# Design review: a minibinder for a pectinesterase inhibitor domain-containing protein

The target, a pectinesterase inhibitor domain-containing protein from Ericales, possibly one domain of it: MSLLFLLVFFTLNYHLQADLVADTCKKVDYPDLCLSTLRSNPRSKSADLKGLVHIAFDAALAKSTNTLNQIMLLLKKTNDPIVKKYLTTCASLYGDAVDYIPQAIRFVGSDNLQAKAYGGAALDDALDCEDTFTTGELGKRKSPLTASNNVVKQLVINALEIVNSLG

The starting binder, 88 residues long: EFRIDLSPLRPLVEFFVRRRLRRIKAGDPGFLAPAPFRGEDYFEYFFRRFFFMNRLAFGVDDDDEDEFEKVLRRIFDEVFRELFAEAA

The predicted pose of the binder on its target:
Amino acid sequence: MSLLFLLVFFTLNYHLQADLVADTCKKVDYPDLCLSTLRSNPRSKSADLKGLVHIAFDAALAKSTNTLNQIMLLLKKTNDPIVKKYLTTCASLYGDAVDYIPQAIRFVGSDNLQAKAYGGAALDDALDCEDTFTTGELGKRKSPLTASNNVVKQLVINALEIVNSLG
Amino acid sequence: EFRIDLSPLRPLVEFFVRRRLRRIKAGDPGFLAPAPFRGEDYFEYFFRRFFFMNRLAFGVDDDDEDEFEKVLRRIFDEVFRELFAEAA
Repeated sequence: MSLLFLLVFFTLNYHLQADLVADTCKKVDYPDLCLSTLRSNPRSKSADLKGLVHIAFDAALAKSTNTLNQIMLLLKKTNDPIVKKYLTTCASLYGDAVDYIPQAIRFVGSDNLQAKAYGGAALDDALDCEDTFTTGELGKRKSPLTASNNVVKQLVINALEIVNSLG
Repeated sequence: EFRIDLSPLRPLVEFFVRRRLRRIKAGDPGFLAPAPFRGEDYFEYFFRRFFFMNRLAFGVDDDDEDEFEKVLRRIFDEVFRELFAEAA
């Protein structure tokens, strides 16, 4: 086996790994976020598709956890009793999402339908939190969580679409 | 025509319906949107959010999307009716 063949083989393998992240992210609804999410994690350089799903869900979990912390801080600062009740609903929803995302990760590869069910439930929690402020029965309020809810939504959607690539 | 086994779909629908009903029963003030519509309104909301994004995972191609939606709607209507009646 020639040294040139080995060099070409190793070069092609590195190129294919970089293409895996790029190929994966061009298939999802939020490709720029997908690229920044996966490339910011050094594990993505050597990950297969299952590893990329894991990284994507980890980012969604981290953002959901930070959003739950944001909600708890807002609850201390908010004087409007209606906004306070809506934020309490959001805290319950994000508490569930923080539980669901690790369950989605657990089932990746072994039961991708269940992984999608738990990921979809976490997505639903973020969307329900945002909708609470506009459709809540106590009156409409401006959501203080719109940016955070949108990032969680996009991270989870990207992760779910990468699960679709598994097969 | 051969189709993927859809029998796992009912437990997933039960999971999501129970989740939503639990919050309705708890009186979560922001959780009753849309307004108190029939189960059809909850199905359209459910389908848009969850199974629309995951239709490929159920092994349904573009030619079978209408049939998949019909099967999902039937399961959803059965589950929602049973669990909503249980809540009454």

The target site was mostly helical. A patch of small and nonpolar residues, L113, A117, G120 and A121, lay beside an acidic stretch, D124, D125, D128 and D131. The binder's first helix crossed both and extended to target S92 and D96, its second helix ran alongside, and the loop between them reached target E137 and L138.

All structures and binding outcomes here were computed, and none was measured. Each candidate carried one or two replacements and was compared with the template, the best design up to that point.

## 1. F15Q

With F15Q, the binder ended up with far worse predicted binding. F15, in the first helix, had rested against target Y118 and A121, whereas the glutamine candidate could not be placed reliably on the target. A polar amide was probably a poor substitute for an aromatic ring on this nonpolar surface. The template was unchanged.

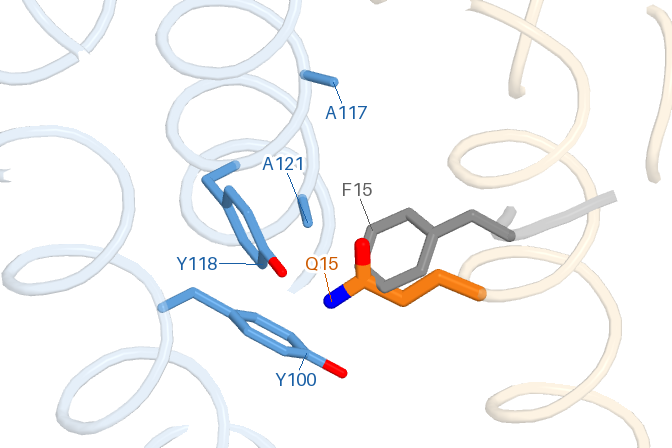
F15Q near target Y100, A117, Y118 and A121, with the old side chain gray, the new one orange and target residues blue. Here and below, any dashes link polar atoms that lie close in one sampled model; the text goes by what most predictions agree on, which may be fewer bonds.

## 2. R19K

Introduced into the template, R19K produced a predicted gain in binding. The first-helix arginine had lain against target Y100, A121 and D124, hydrogen-bonded to the A121 backbone and formed salt bridges with D124 and D125. Lysine gave up the hydrogen bond but kept both bridges and the packing with Y100 and A121, while binder P29 picked up target Y86. The smaller charged group may have fitted the acidic pair more easily. This candidate became the template.

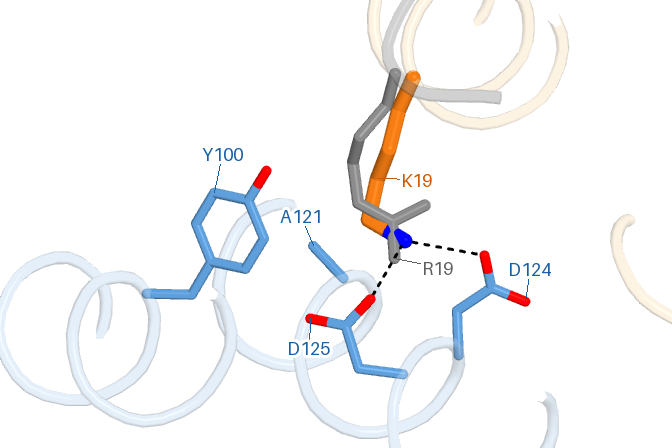
R19K with target Y100, A121, D124 and D125.

## 3. L12R

Given L12R, the binder was expected to bind far worse. L12, in the first helix, had sat against target L113 and A117, and with arginine there no dependable binding arrangement emerged. The likely cause was a long, charged side chain on a hydrophobic patch. Leucine stayed.

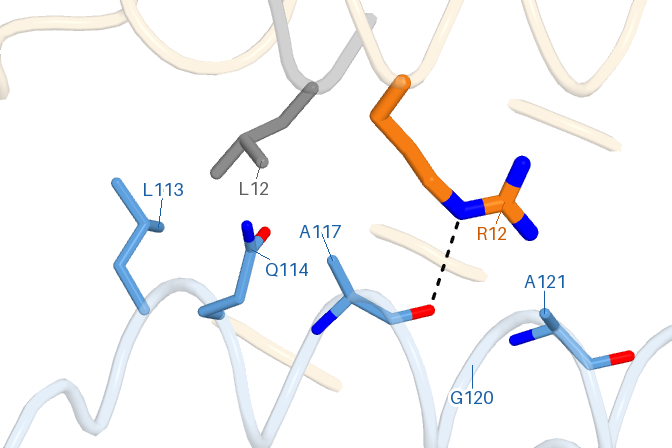
L12R with target L113, Q114, A117, G120 and A121.

## 4. P29L and F31K

With P29L and F31K together, modelled binding ended up worse. In the binder's loop, P29 had contacted target Y86 and L138, and F31 had contacted L93 and D128. L29 instead lay against D128, and K31 against E137. Losing the hydrophobic partners, or proline's restraint on the loop, could explain the decline, but the two replacements were not separated. Neither was kept.

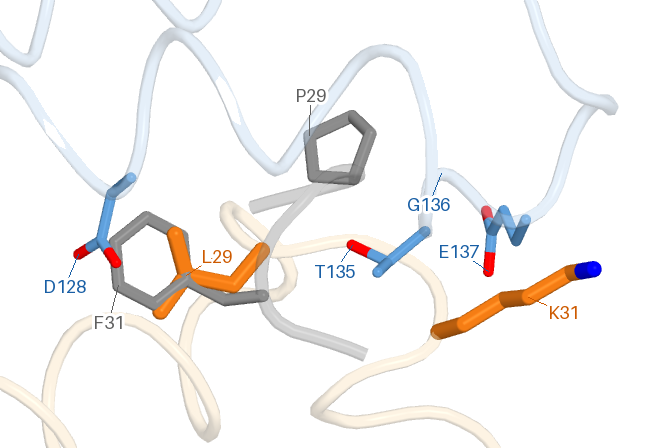
P29L and F31K near target D128, T135, G136 and E137, with the old binder superposed on the new pose.

## 5. F58M

In the template, F58M produced a predicted loss in binding. F58, in the second helix, had only grazed target L113, and methionine found no lasting partner. Binder Y45 gained a hydrogen bond to target D128, but binder L56 and A57 lost backbone hydrogen bonds to target N164 and K116. The ring may therefore have helped position this end of the helix, and it was retained.

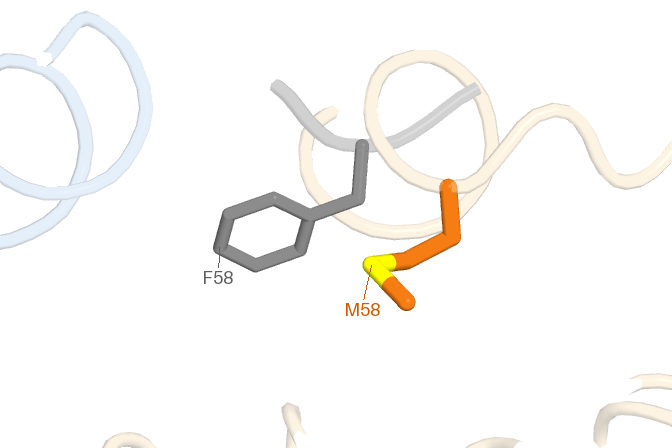
F58M, with the old binder superposed on the new pose and no target residue near enough to show.

## 6. Y45R

Given Y45R, the binder was predicted to bind better. The second-helix tyrosine had hydrogen-bonded to target D131, and arginine lay against the same residue and formed a salt bridge, a natural match for the acidic stretch.

The pose also shifted. Binder Y42 gained a hydrogen bond and packing with target D124, and binder F46 met target G120, while binder R49 lost its bridges to D124 and D128 and its contact with L127. The gain may have reflected this rearrangement as well as the new charge pair. R45 entered the template.

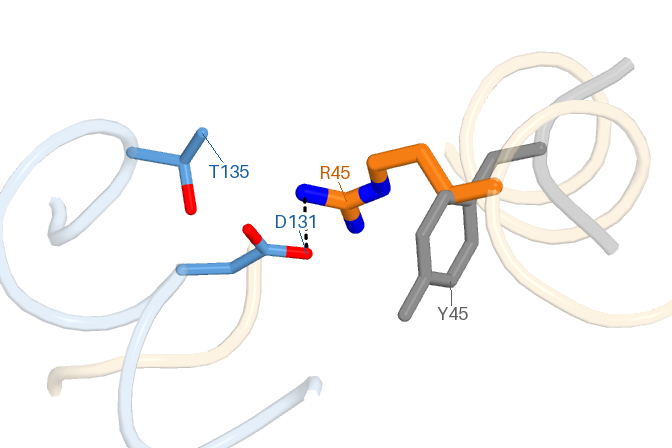
Y45R near target D131 and T135, with the old binder superposed on the new pose.

## 7. M53I and A57L

With M53I and A57L, both in the second helix, the binder ended up with better predicted binding. M53 had contacted target I157, L160 and E161, with a backbone hydrogen bond to N164, whereas I53 sat against D124. A57 had merely brushed target K116, but L57 made a backbone hydrogen bond to it and nestled against both K116 and L160.

Elsewhere, binder P8 reached target L113, binder R20 and R49 gained bonds to D124, and binder Y42 let go of it. Leucine plausibly filled space that alanine left open, though neither replacement was tested alone. Both were carried forward.

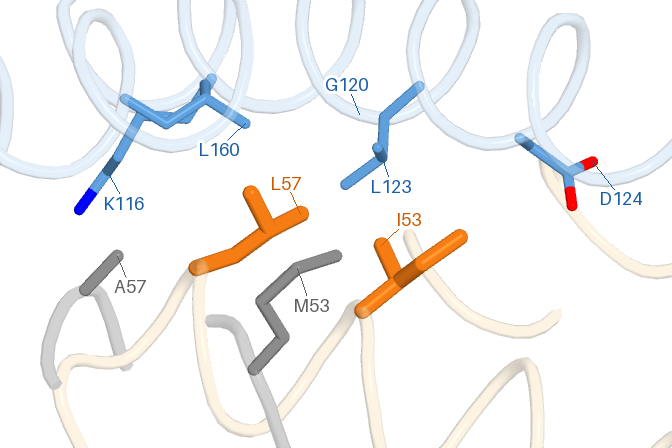
M53I and A57L near target K116, G120, L123, D124 and L160, with the old binder superposed on the new pose.

## 8. D28R and D41E

Introduced together, D28R and D41E produced a large predicted loss in binding. Loop residue D28 had skimmed target T89, while R28 hydrogen-bonded to S92 and formed a salt bridge with D96. Position 41, in the second helix, had no persistent target contact in either form.

Binder R23, which already used S92 and D96, lost its bond to the S92 backbone, and binder P8 and L56 lost target L113 and L160. The two arginines may have competed, but the decline could not be assigned to either replacement. Both were dropped.

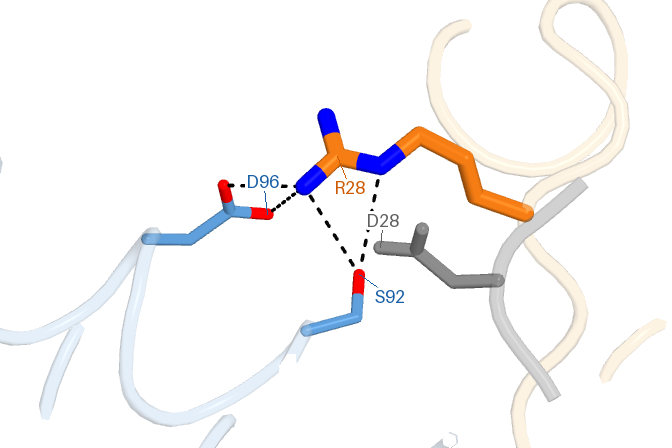
D28R near target S92 and D96, with the old binder superposed on the new pose.

## 9. L72F

Given L72F, the binder was expected to bind worse. Neither side chain at this third-helix position engaged the target. Binder P8 and F52 lost target L113 and I157, while binder P29 and F58 gained K85 and L113. The bulkier ring may have disturbed the binder's own packing, though the contacts gave no clear explanation. L72 remained.

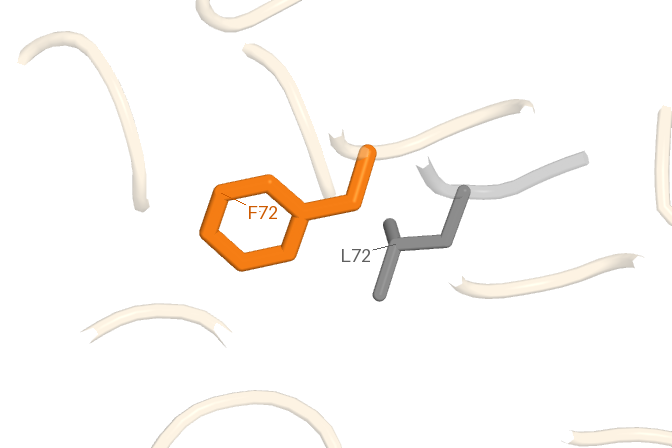
L72F, with the old binder superposed on the new pose and no target residue within drawing range.

## 10. F16L and D28R

With F16L and D28R, computed binding ended up worse. In the first helix, F16 had covered target G120 and A121, while leucine reached only A121, and neighbouring F15 lost that residue. R28 again bridged to target D96 as binder R23 lost its packing and backbone bond with S92. Binder F31 gained target D131, T132 and T135. Thinner coverage of the nonpolar patch may have contributed, but neither replacement was isolated. The template stood.

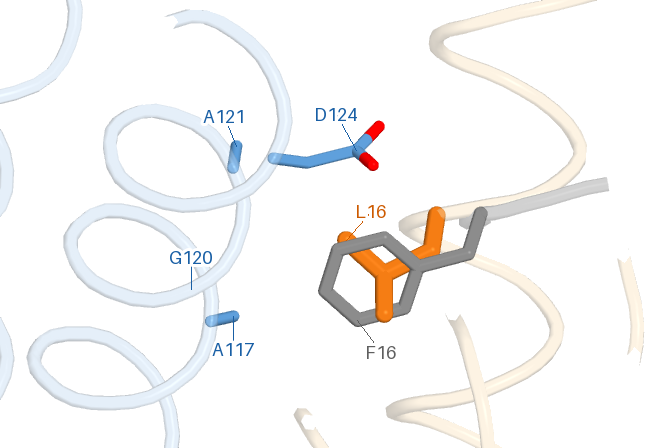
F16L with target A117, G120, A121 and D124.

## 11. A35D

Placed in the template, A35D produced essentially no change in predicted binding. This loop position made no sustained target contact as alanine or aspartate, so the added charge probably stayed clear of the acidic surface. It was not adopted.

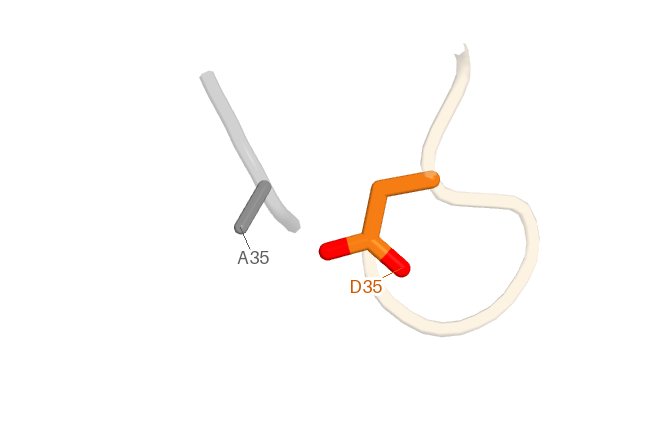
A35D, with the old binder superposed on the new pose and no target residue close enough to appear.

## 12. P8A

Given P8A, the binder was expected to bind much as before. The first-helix proline had rested on target L113, which alanine only just reached. This contact apparently contributed little, and P8 stayed.

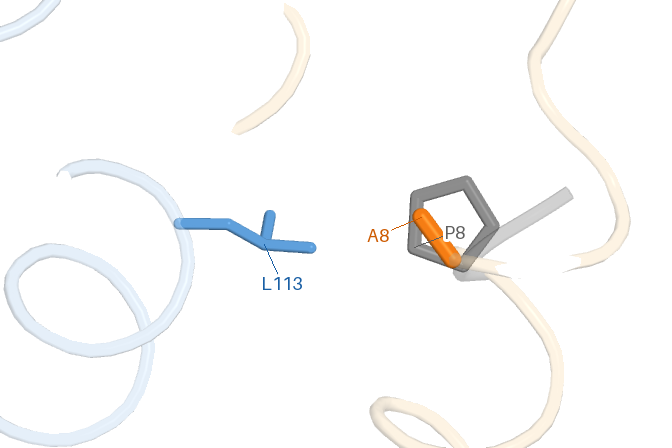
P8A beside target L113.

## 13. G30F

With G30F, predicted binding ended up about the same. The loop glycine had lightly touched target T132, T135 and E137, while phenylalanine lay against D128, D131 and T132. Binder D28 gained a hydrogen bond to target T89, and binder P34 took over E137 from L32. A ring on this polar surface seemingly had little to gain by burial. Glycine was kept.

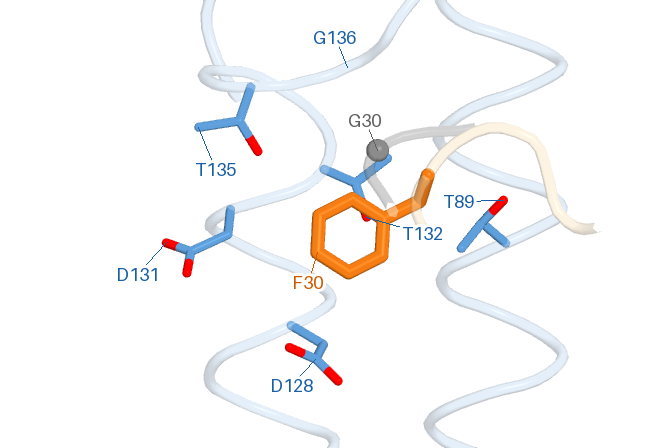
G30F with target T89, D128, D131, T132, T135 and G136.

## 14. F2L and D28R

Added to the template, F2L and D28R produced no appreciable change in modelled binding. Position 2, near the binder's N-terminus, had no regular target partner before or after. R28 once more bridged to target D96, and binder R23 again lost its packing and backbone bond with S92. That trade alone was therefore unlikely to explain the declines in candidates 8 and 10. Neither replacement was taken up.

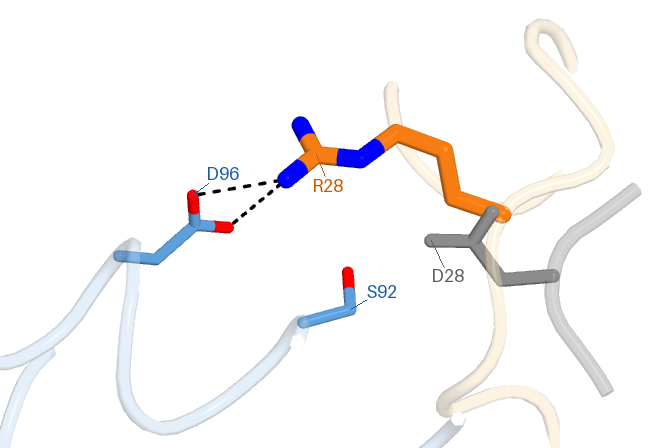
D28R beside target S92 and D96, with the old binder superposed on the new pose.

## 15. P8M

Given P8M, the binder was predicted to bind about as well as before. Methionine kept proline's contact with target L113, while binder L32 lost target E137. Together with the alanine result, this suggested that position 8 tolerated nonpolar side chains of quite different sizes. The template was unchanged.

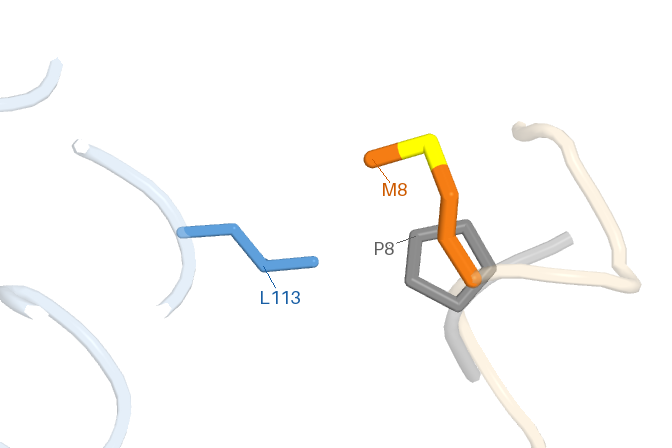
P8M beside target L113.

## 16. F16M

With F16M, the binder ended up with similar predicted binding. Methionine did not maintain the ring's contacts with target G120 and A121, so those seemed dispensable. This weakened the case for lost coverage at position 16 as the cause of candidate 10's decline. F16 stayed.

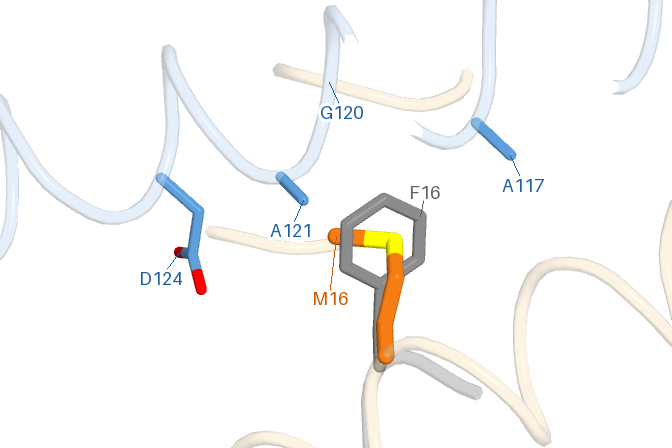
F16M with target A117, G120, A121 and D124.

## 17. F52I

Introduced into the template, F52I produced no net change in computed binding. The second-helix ring had lain against target L127 and I157, and the shorter isoleucine held neither. The contacts did not explain why this cost so little. The replacement was not carried forward.

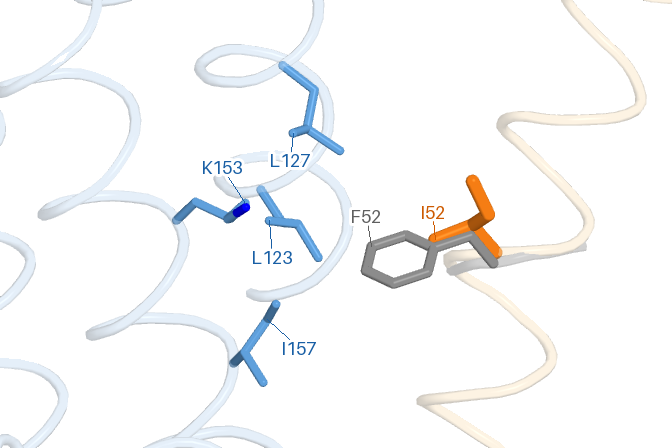
F52I with target L123, L127, K153 and I157.

## 18. F15W

Given F15W, the binder was expected to bind about equally well. In this template F15 contacted target A121, while tryptophan spread over A117, Y118 and A121, and binder P29 gained target K85. Set against the earlier glutamine result, this suggested that aromatic or hydrophobic character mattered more than extra area. F15 was retained.

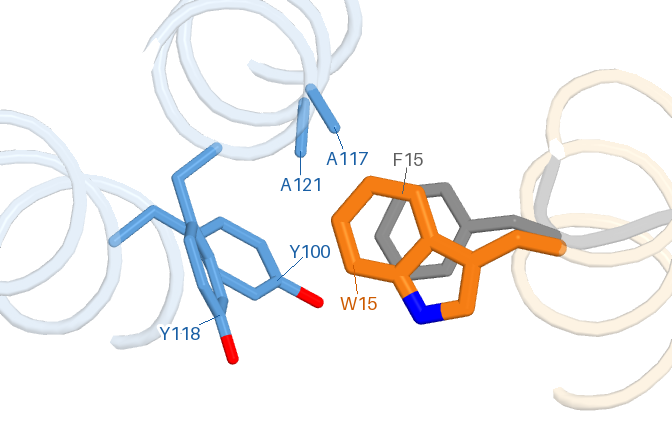
F15W with target Y100, A117, Y118 and A121.

## The final design and what the target wants

The best design was candidate 7, carrying R19K, Y45R, M53I and A57L. It was predicted to bind far better than the starting binder, with a confidently modelled interface.

Its sequence: EFRIDLSPLRPLVEFFVRKRLRRIKAGDPGFLAPAPFRGEDYFERFFRRFFFINRLLFGVDDDDEDEFEKVLRRIFDEVFRELFAEAA

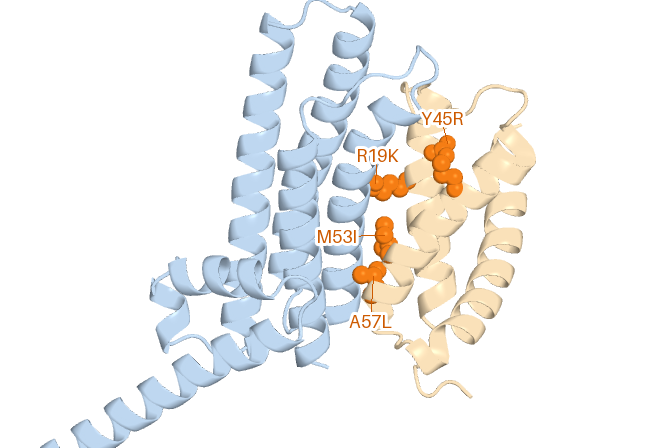
The whole final complex, with the target pale blue, the binder pale orange and side chains that differ from the start as orange spheres.

The predictions favored hydrophobic side chains over the target patch from L113 to A121, with leucine at binder position 12 and an aromatic ring at 15. Along the acidic stretch they favored positive charge: binder K19 paired with target D124 and D125, R20 with D124 and D128, and R49 with D124, D128 and D131. Arginine was also preferred to tyrosine at 45, although its bridge to D131 was not among the final contacts. Binder R23 served target S92 and D96, and no candidate adding arginine at 28 improved on it.

In the second helix, the predictions favored I53 and L57 as a pair, with L56 and L57 covering target I157, L160 and K116. Binder positions 8, 16, 30, 35 and 52 each accepted a replacement without predicted benefit. The changes to avoid were charge at 12, a polar amide at 15, the paired replacement of loop residues P29 and F31, and D28R combined with D41E or F16L. F58 and L72 were also best left alone, despite having little or no contact with the target.